# Designing a nanobody against glutathione-specific gamma-glutamylcyclotransferase

The target, an enzyme from Alphaproteobacteria (possibly one domain of it): MASHTRRDDLWVFGYGSLMWRPDFPHLERQFGVVHGFHRAFCVYSHVHRGTRARPGLVLGLDIGGSCKGVAYRVRAADAENVVEYLIQREMVTRVYTPRWVTVRLGDRTVRAHTYTAAHNHVQYAGKLTPEQAADCIRNNNGRSGNNSEYLRNTVTHFEELGIDTAPLLHLERLVAGGNRDL

The starting nanobody: QVQLVESGGGSVQAGGSLRLSCAASGSTSSLQLMGWFRQAPGKEREGVAALITGIEYTYYADSVKGRFTVSLDNAKNTVYLQMNSLKPEDTALYYCAASDRLVSTKLRPENFDYWGQGTQVTVSA

Here is the predicted structure of the unmutated complex.
């Protein structure tokens, strides 16, 4: 029963699939808020949810606003393996950049490791309208499946976590058939 | 293109300290990893310590944890290796290494694109 010091423990902030599927050991898990960044479909997917000719869209953390997500405290002894795991998971296309963000955990704050969209990367989609995002997602497939399935899975998990789904439900309605009436 | 120039090597008695410096020049704003490797005569080049430049996350070989510290001065594009409690087995040619790719935090030579010429560290018993 050796004690460990919290000084070197690693905090990780998840805003997408890390919130329901961290796949790494952690000592704490709780909701937190990042100010100055928001979650958006702002990253083109050239392989997993679309193609280079017709890219799909996936989640990123973009500058501005705020984001409710999950903060994980990782034991210092596990931090190297967890950082290696996260790099293998998140840095495949290099559109994400590792960053420290300040996360509010109720009445305290921590500095957490996360991955934000790199604005100078060709896969950064910028600030799309919901209609533009829906056009990218609709009827789009990649190595990991349908882009609309990615969106559906995200909505389902947000519902289970109690995170506001209204913007994603709106996007999902546009994708589903939307307003393409004659 | 990036050039790396090491300095600070020398001879020291066991238990002593040295600080290595590596100045980077050229297209340094694209660098994502900087670190140190070493090679003793007759041995393979092995990783010592490195960091992710944007967040200064540091990582180390087990043999040097607690004794060596890697750090970065962003203003000077210079990475340092502070070596304390030196042992004769730390004797080696020390290389600065850097990469503009972040593909792994494993201390493997193939993860690094740019290399310095090396600086000798000799630790006598």
């Amino acid at each position: 029963m050796a004690s460990h010091t919290r000084r070197d423990d690693l905090w990780v902030f998840g805003y997408g699939s890390l919130m329901w599927r961290p796949d790494f050991p952690h000592l704490e898990r709780q909701f937190g808020v990042v100010h100055g960044f928001h979650r958006a479909f702002c990253v083109y997917s050239h392989v997993h949810r679309g193609t280079r000719a017709r890219p799909g869209l996936v989640l990123g953390l973009d500058i501005g606003g705020s984001c409710k997500g999950v903060a994980y405290r990782v034991r210092a002894a596990d931090a190297e393996n967890v950082v290696e795991y996260l790099i293998q998971r998140e840095m495949v296309t290099r559109v994400y950049t590792p960053r420290w963000v300040t996360v509010r955990l109720g009445d305290r704050t921590v500095r957490a490791h996360t991955y934000t969209a790199a604005h100078n990367h060709v896969q950064y989609a910028g600030k799309l309208t919901p209609e533009q995002a829906a056009d990218c997602i609709r009827n789009n497939n990649g190595r990991s499946g349908n882009n609309s399935e990615y969106l559906r899975n995200t909505v389902t998990h947000f519902e289970e976590l109690g995170i506001d789904t209204a913007p994603l439900l709106h996007l999902e309605r546009l994708v589903a058939g939307g307003n393409r009436d004659l | 293109q990036v050039q790396l120039v090491e300095s600070g090597g020398g001879s020291v008695q066991a238990g002593g300290s040295l600080r290595l410096s590596c100045a980077a020049s050229g297209s340094t704003s694209s660098l994502q990893l900087m670190g140190w490797f070493r090679q003793a005569p007759g041995k393979e080049r092995e990783g010592v310590a490195a960091l992710i430049t944007g967040i200064e996350y540091t990582y180390y070989a087990d043999s040097v944890k607690g004794r060596f510290t890697v750090s970065l001065d962003n203003a000077k594009n210079t990475v340092y290796l502070q070596m304390n409690s030196l042992k004769p087995e730390d004797t080696a040619l020390y290389y600065c290494a850097a990469s503009d790719r972040l593909v792994s935090t494993k201390l493997r030579p193939e993860n690094f694109d740019y290399w310095g010429q090396g600086t000798q560290v000799t630790v006598s018993a």

Numbering is sequential along each chain and follows no antibody scheme. The site on the target comprises a helical face (A79, E80, V83, E84, I87, Q88), a neighboring loop (M91, R94) and strand residues (T97 to W100, H113).

The binder's CDR2 lies across strand and helix, with I55 against target P98, R99 and W100, and Y57 and Y59 near the start of the helix. Its framework residue K65 forms a salt bridge with target E80, while CDR3 reaches target E84, I87, Q88 and the loop.

None of these nanobodies has been made or assayed, so every structure and binding effect is a prediction. Each variant is compared with the working design, the best one up to that point.

## The hydrophobic surface of helix and strand

Y57F, in CDR2, is predicted to improve binding. The tyrosine packs on target V83 and hydrogen-bonds to the backbone of target E80. Phenylalanine gives up that bond but lies against target H4, A79, E80 and V83, and this broader packing seems to be worth more than the hydroxyl. Although binder D100 also loses its backbone hydrogen bond to target R94, the variant becomes the working design.

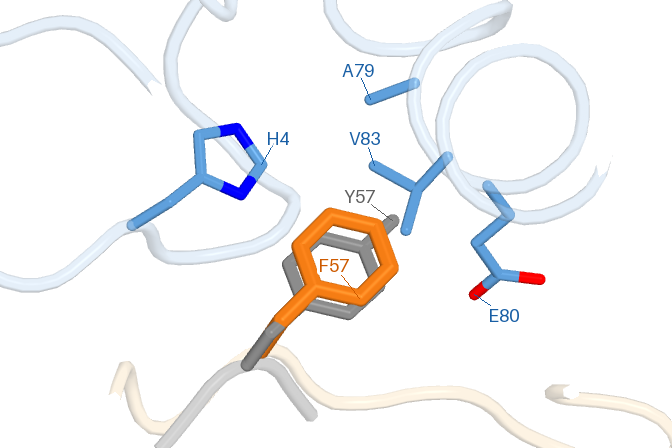
Y57F beside target H4, A79, E80 and V83, with the old side chain gray, the new one orange and target residues blue. Only one of the repeated predictions is pictured each time, with dashes for its possible hydrogen bonds; some don't hold up in repeat predictions, and the text doesn't count them.

In CDR3, L102M is predicted to impair binding severely. Leucine sits against target I87, M91 and P98, whereas the methionine variant cannot be placed reliably on the target. Both side chains are hydrophobic, so the longer, more flexible shape may be the problem. Leucine stays.

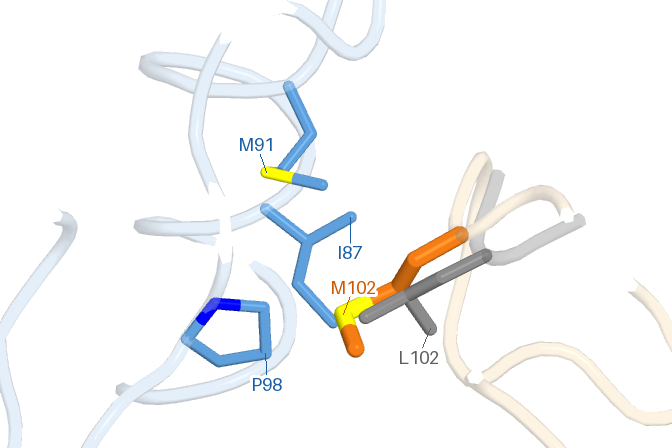
L102M with target I87, M91 and P98.

F57L is expected to give a much weaker binder. The ring's contacts with target H4, A79, E80 and V83 give way to an uncertain binding mode. Leucine is nonpolar too, but probably cannot replace a broad, flat aromatic surface, and F57 is retained.

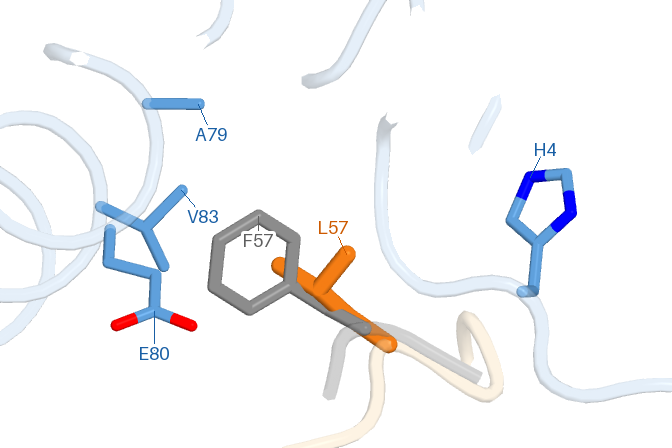
F57L with target H4, A79, E80 and V83.

The neighboring CDR2 mutation E56G is predicted to be harmful. The glutamate only grazes target H4, and glycine makes no lasting contact. So little is lost at the interface that the cost may lie in a more flexible loop. The mutation is dropped.

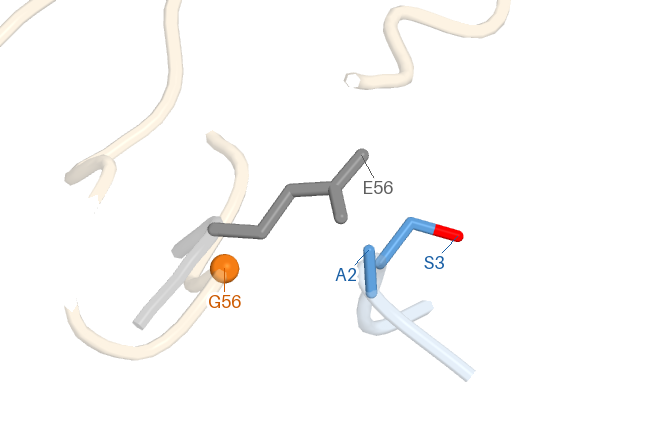
E56G near target A2 and S3.

I52M, also in CDR2, is predicted to impair binding. Isoleucine lightly brushes target V83, I87 and P98, while methionine rests more fully against the last two. Closer packing does not account for the loss; perhaps the branched isoleucine supports the loop better. I52 remains.

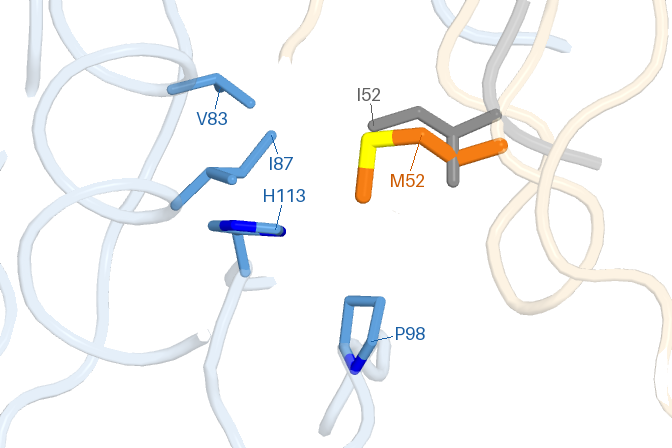
I52M among target V83, I87, P98 and H113.

## Around the target's R94 loop

With Q32E in CDR1, the nanobody is expected to be a stronger binder. Glutamine has no persistent partner, but glutamate forms a salt bridge with target R94. Adding a complementary charge with almost no change in size is the likely benefit. Binder Y60 also gains a backbone hydrogen bond to target E80, and E32 joins the working design.

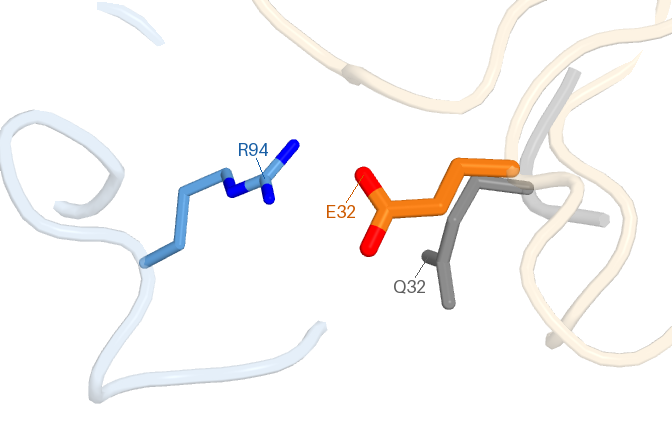
Q32E and target R94.

The CDR3 mutation R101W is predicted to be very harmful. Arginine and tryptophan both lie against target R94, and binder L102 even gains a backbone hydrogen bond to that residue. These contacts leave the result unexplained, though a bulky, rigid ring could be hard to accommodate. R101 is kept.

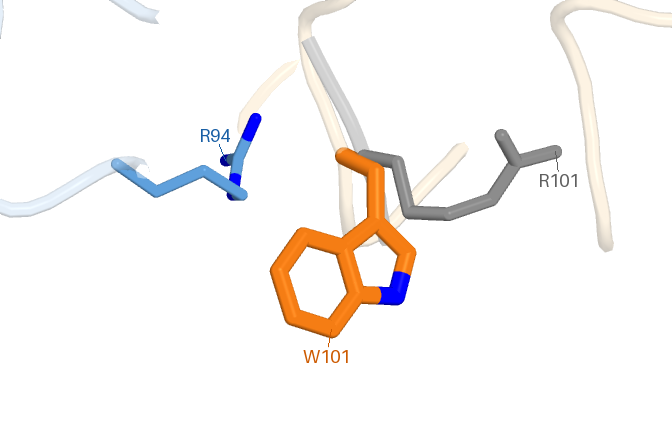
R101W and target R94.

G54Q, in CDR2, is predicted to be helpful. Glycine has no regular contact, and glutamine just reaches target T97 and P98. Binder L102 also gains a backbone hydrogen bond to target R94. With so light a direct touch, the benefit may come from a steadier loop or better seating of the binder. Q54 is carried forward.

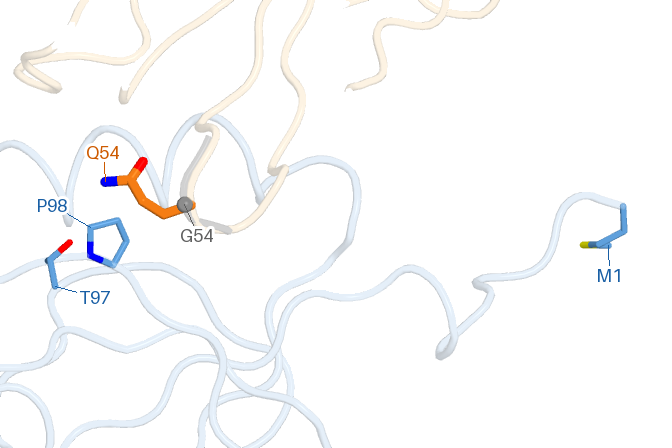
G54Q with target M1, T97 and P98.

L102N in CDR3 is predicted to leave binding about the same. Leucine's packing on target I87, M91 and P98 and its backbone bond to target R94 shrink to a glancing contact with R94. Binder V103 also loses its backbone bond to target Q88.

Other binder residues appear to compensate: V103 now packs on target I87, Q54 hydrogen-bonds to the backbone of target P98, and the R101 backbone bonds to target R94. Position 102 therefore need not be hydrophobic, and the contrast with methionine may reflect length, since asparagine branches where leucine does. The working design keeps leucine.

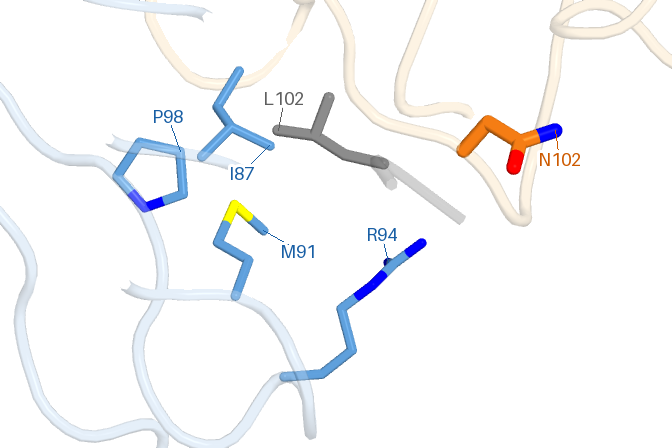
L102N with target I87, M91, R94 and P98.

## The acidic helix face and its surroundings

A much weaker binder is expected from S104R in CDR3. Serine hydrogen-bonds to target E84, but arginine scarcely meets it despite their opposite charges. The binder shifts, losing hydrogen bonds from its Y60, L102 and T105 to target E80, R94 and E84, respectively. There is probably too little room for a long side chain, so serine stays.

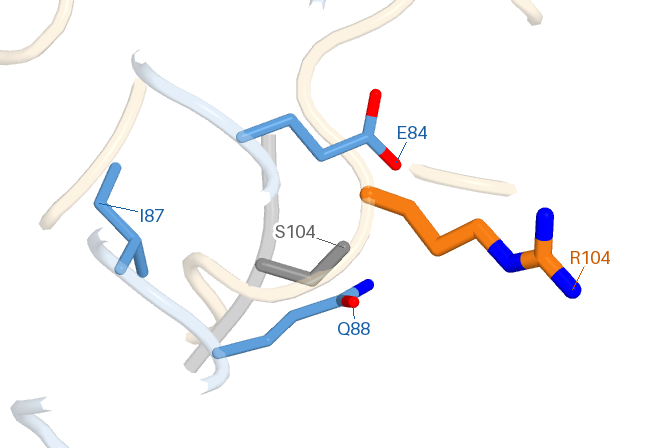
S104R with target E84, I87 and Q88.

Back in CDR2, F57N is predicted to impair binding greatly. In the working design the ring covers target A79, E80 and V83; with asparagine, no dependable arrangement of the complex emerges. A small polar amide is presumably a poor match for this largely nonpolar patch, and it is not adopted.

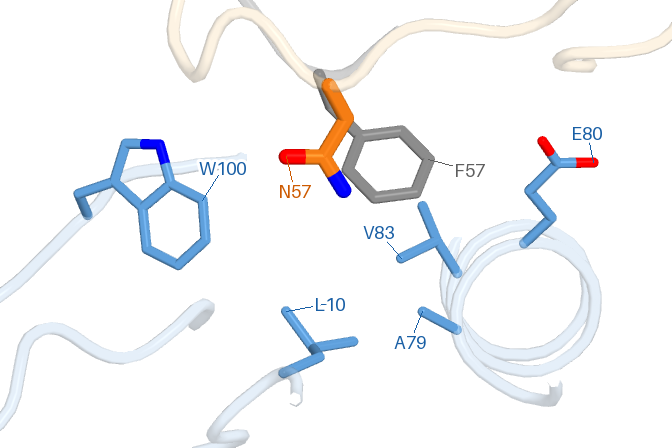
F57N with target L10, A79, E80, V83 and W100.

T58V, the next position in CDR2, is predicted to be strongly harmful. Threonine and valine both only skim target E80, so the contacts offer no explanation. As the two are nearly identical in shape, the hydroxyl may matter within the nanobody or for solvation. T58 is retained.

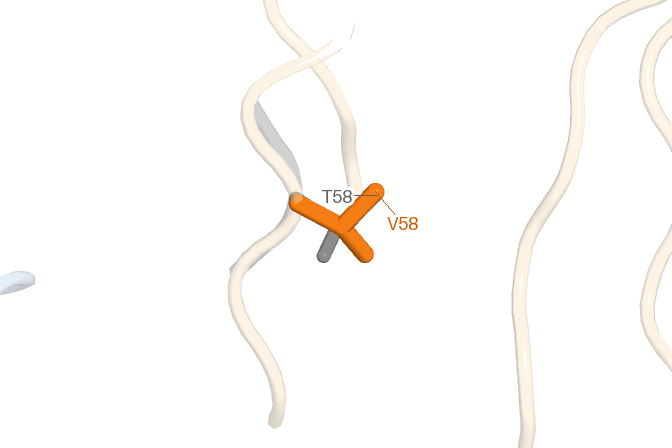
T58V, with no target residue close enough to be drawn.

The CDR2 mutation Y59R is predicted to be harmless, though no improvement. Like tyrosine, arginine lies against target E80, and it adds a hydrogen bond to that residue's backbone. Meanwhile binder L102 loses its packing on target P98. Gain and loss may cancel, and the working design is unchanged.

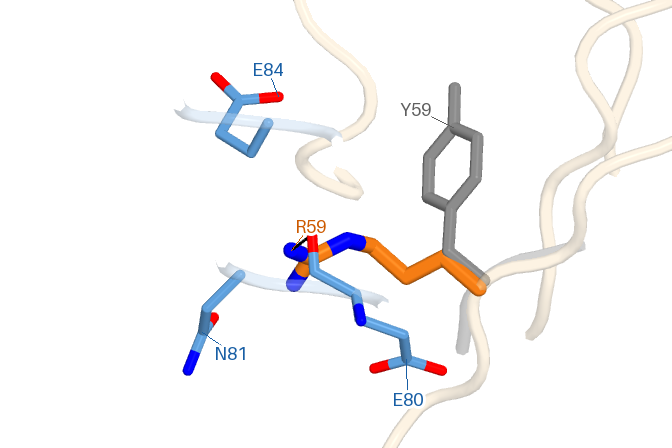
Y59R with target E80, N81 and E84.

Y59F is likewise predicted to make little difference to binding. Either ring packs on target E80, which suggests that the hydroxyl contributes little. The removal that is predicted to help at binder position 57 is neutral here, and Y59 stays.

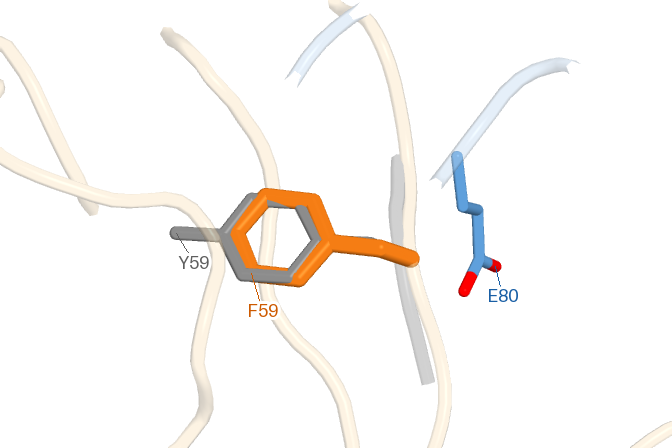
Y59F and target E80.

F57S is expected to make a far weaker binder. Serine abandons the ring's packing on target A79, E80 and V83 for a faint contact with target W100, and binder Y60 loses its backbone bond to target E80. Together with leucine and asparagine, this points to a need for an aromatic ring, and F57 remains.

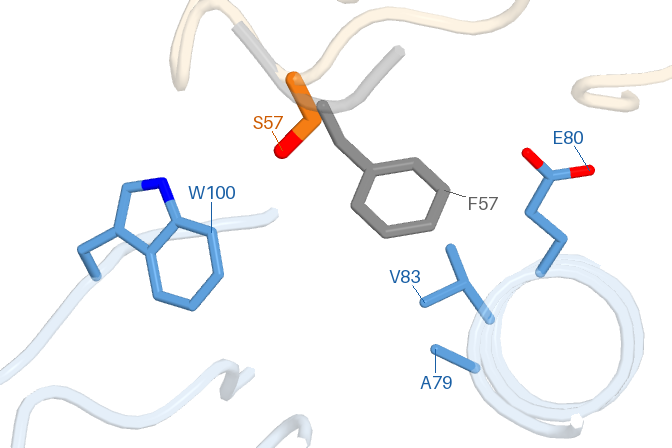
F57S with target A79, E80, V83 and W100.

In CDR3, T105N is predicted to impair binding sharply. Threonine holds target E84 through both backbone and side-chain hydrogen bonds, while the asparagine variant has no trustworthy placement. Asparagine can also donate hydrogen bonds, but probably not with the geometry of threonine's hydroxyl. The mutation is discarded.

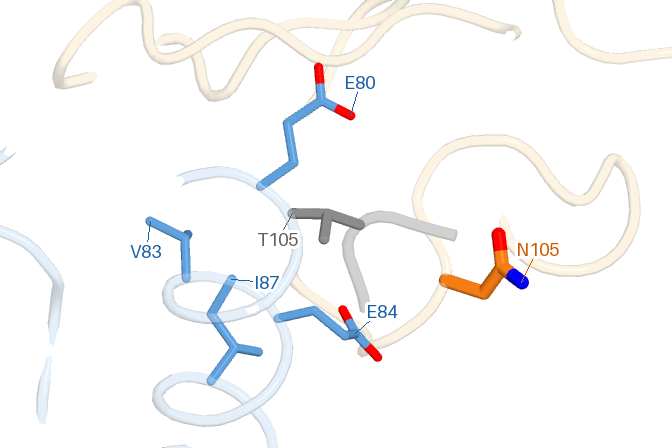
T105N, laid onto the earlier design's pose, with target E80, V83, E84 and I87.

## Where CDR3 meets R94

R101K is predicted to be neutral for binding. Arginine packs on target R94, bringing two positive charges close together. Lysine keeps the packing without that close approach, yet brings no clear gain, so the repulsion may be minor. Unlike tryptophan, both are slender, flexible and positive. The working design retains R101.

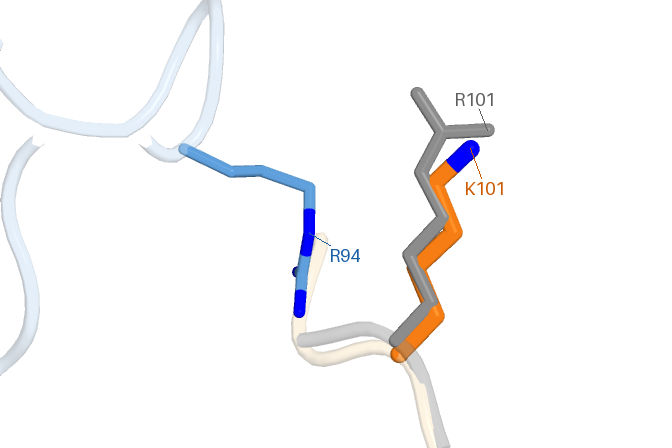
R101K and target R94.

## What the target wants from a binder

The best design carries Q32E, G54Q and Y57F. It is expected to be a much stronger binder than the starting nanobody, and its interface is modelled with confidence.

Its sequence: QVQLVESGGGSVQAGGSLRLSCAASGSTSSLELMGWFRQAPGKEREGVAALITQIEFTYYADSVKGRFTVSLDNAKNTVYLQMNSLKPEDTALYYCAASDRLVSTKLRPENFDYWGQGTQVTVSA

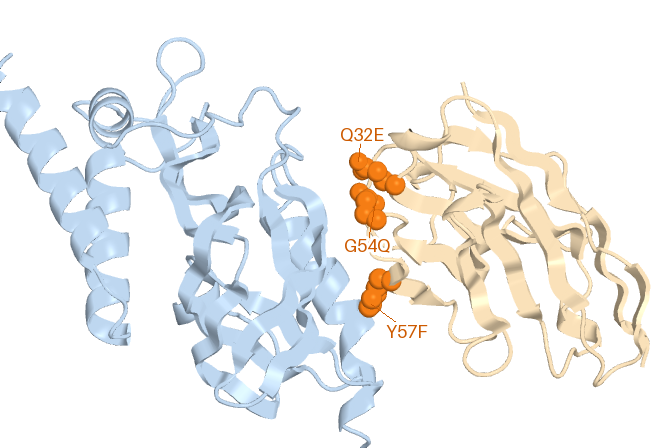
The whole final complex, with the target pale blue, the binder pale orange and side chains that differ from the start as orange spheres.

The predictions favor an aromatic ring at binder position 57, preferably phenylalanine, over target A79, E80 and V83. They favor the small hydroxyl side chains of binder S104 and T105 at target E84, and glutamate at binder position 32 opposite target R94. Glutamine is preferred to glycine at binder position 54.

In the model, binder I55 holds the target strand, Y60 and K65 engage target E80, V103 bonds to target Q88, and K106 packs on target E84, though no variant probes these positions. There is some freedom elsewhere in the binder: tyrosine, phenylalanine or arginine at 59, arginine or lysine at 101, and leucine or asparagine at 102.

The predictions argue against giving up the binder's ring at 57, and against methionine at 52 or 102, glycine at 56, valine at 58, tryptophan at 101, arginine at 104 and asparagine at 105. Across this site they favor side chains that fit their particular spot, since matching charge or hydrophobicity alone is often not enough.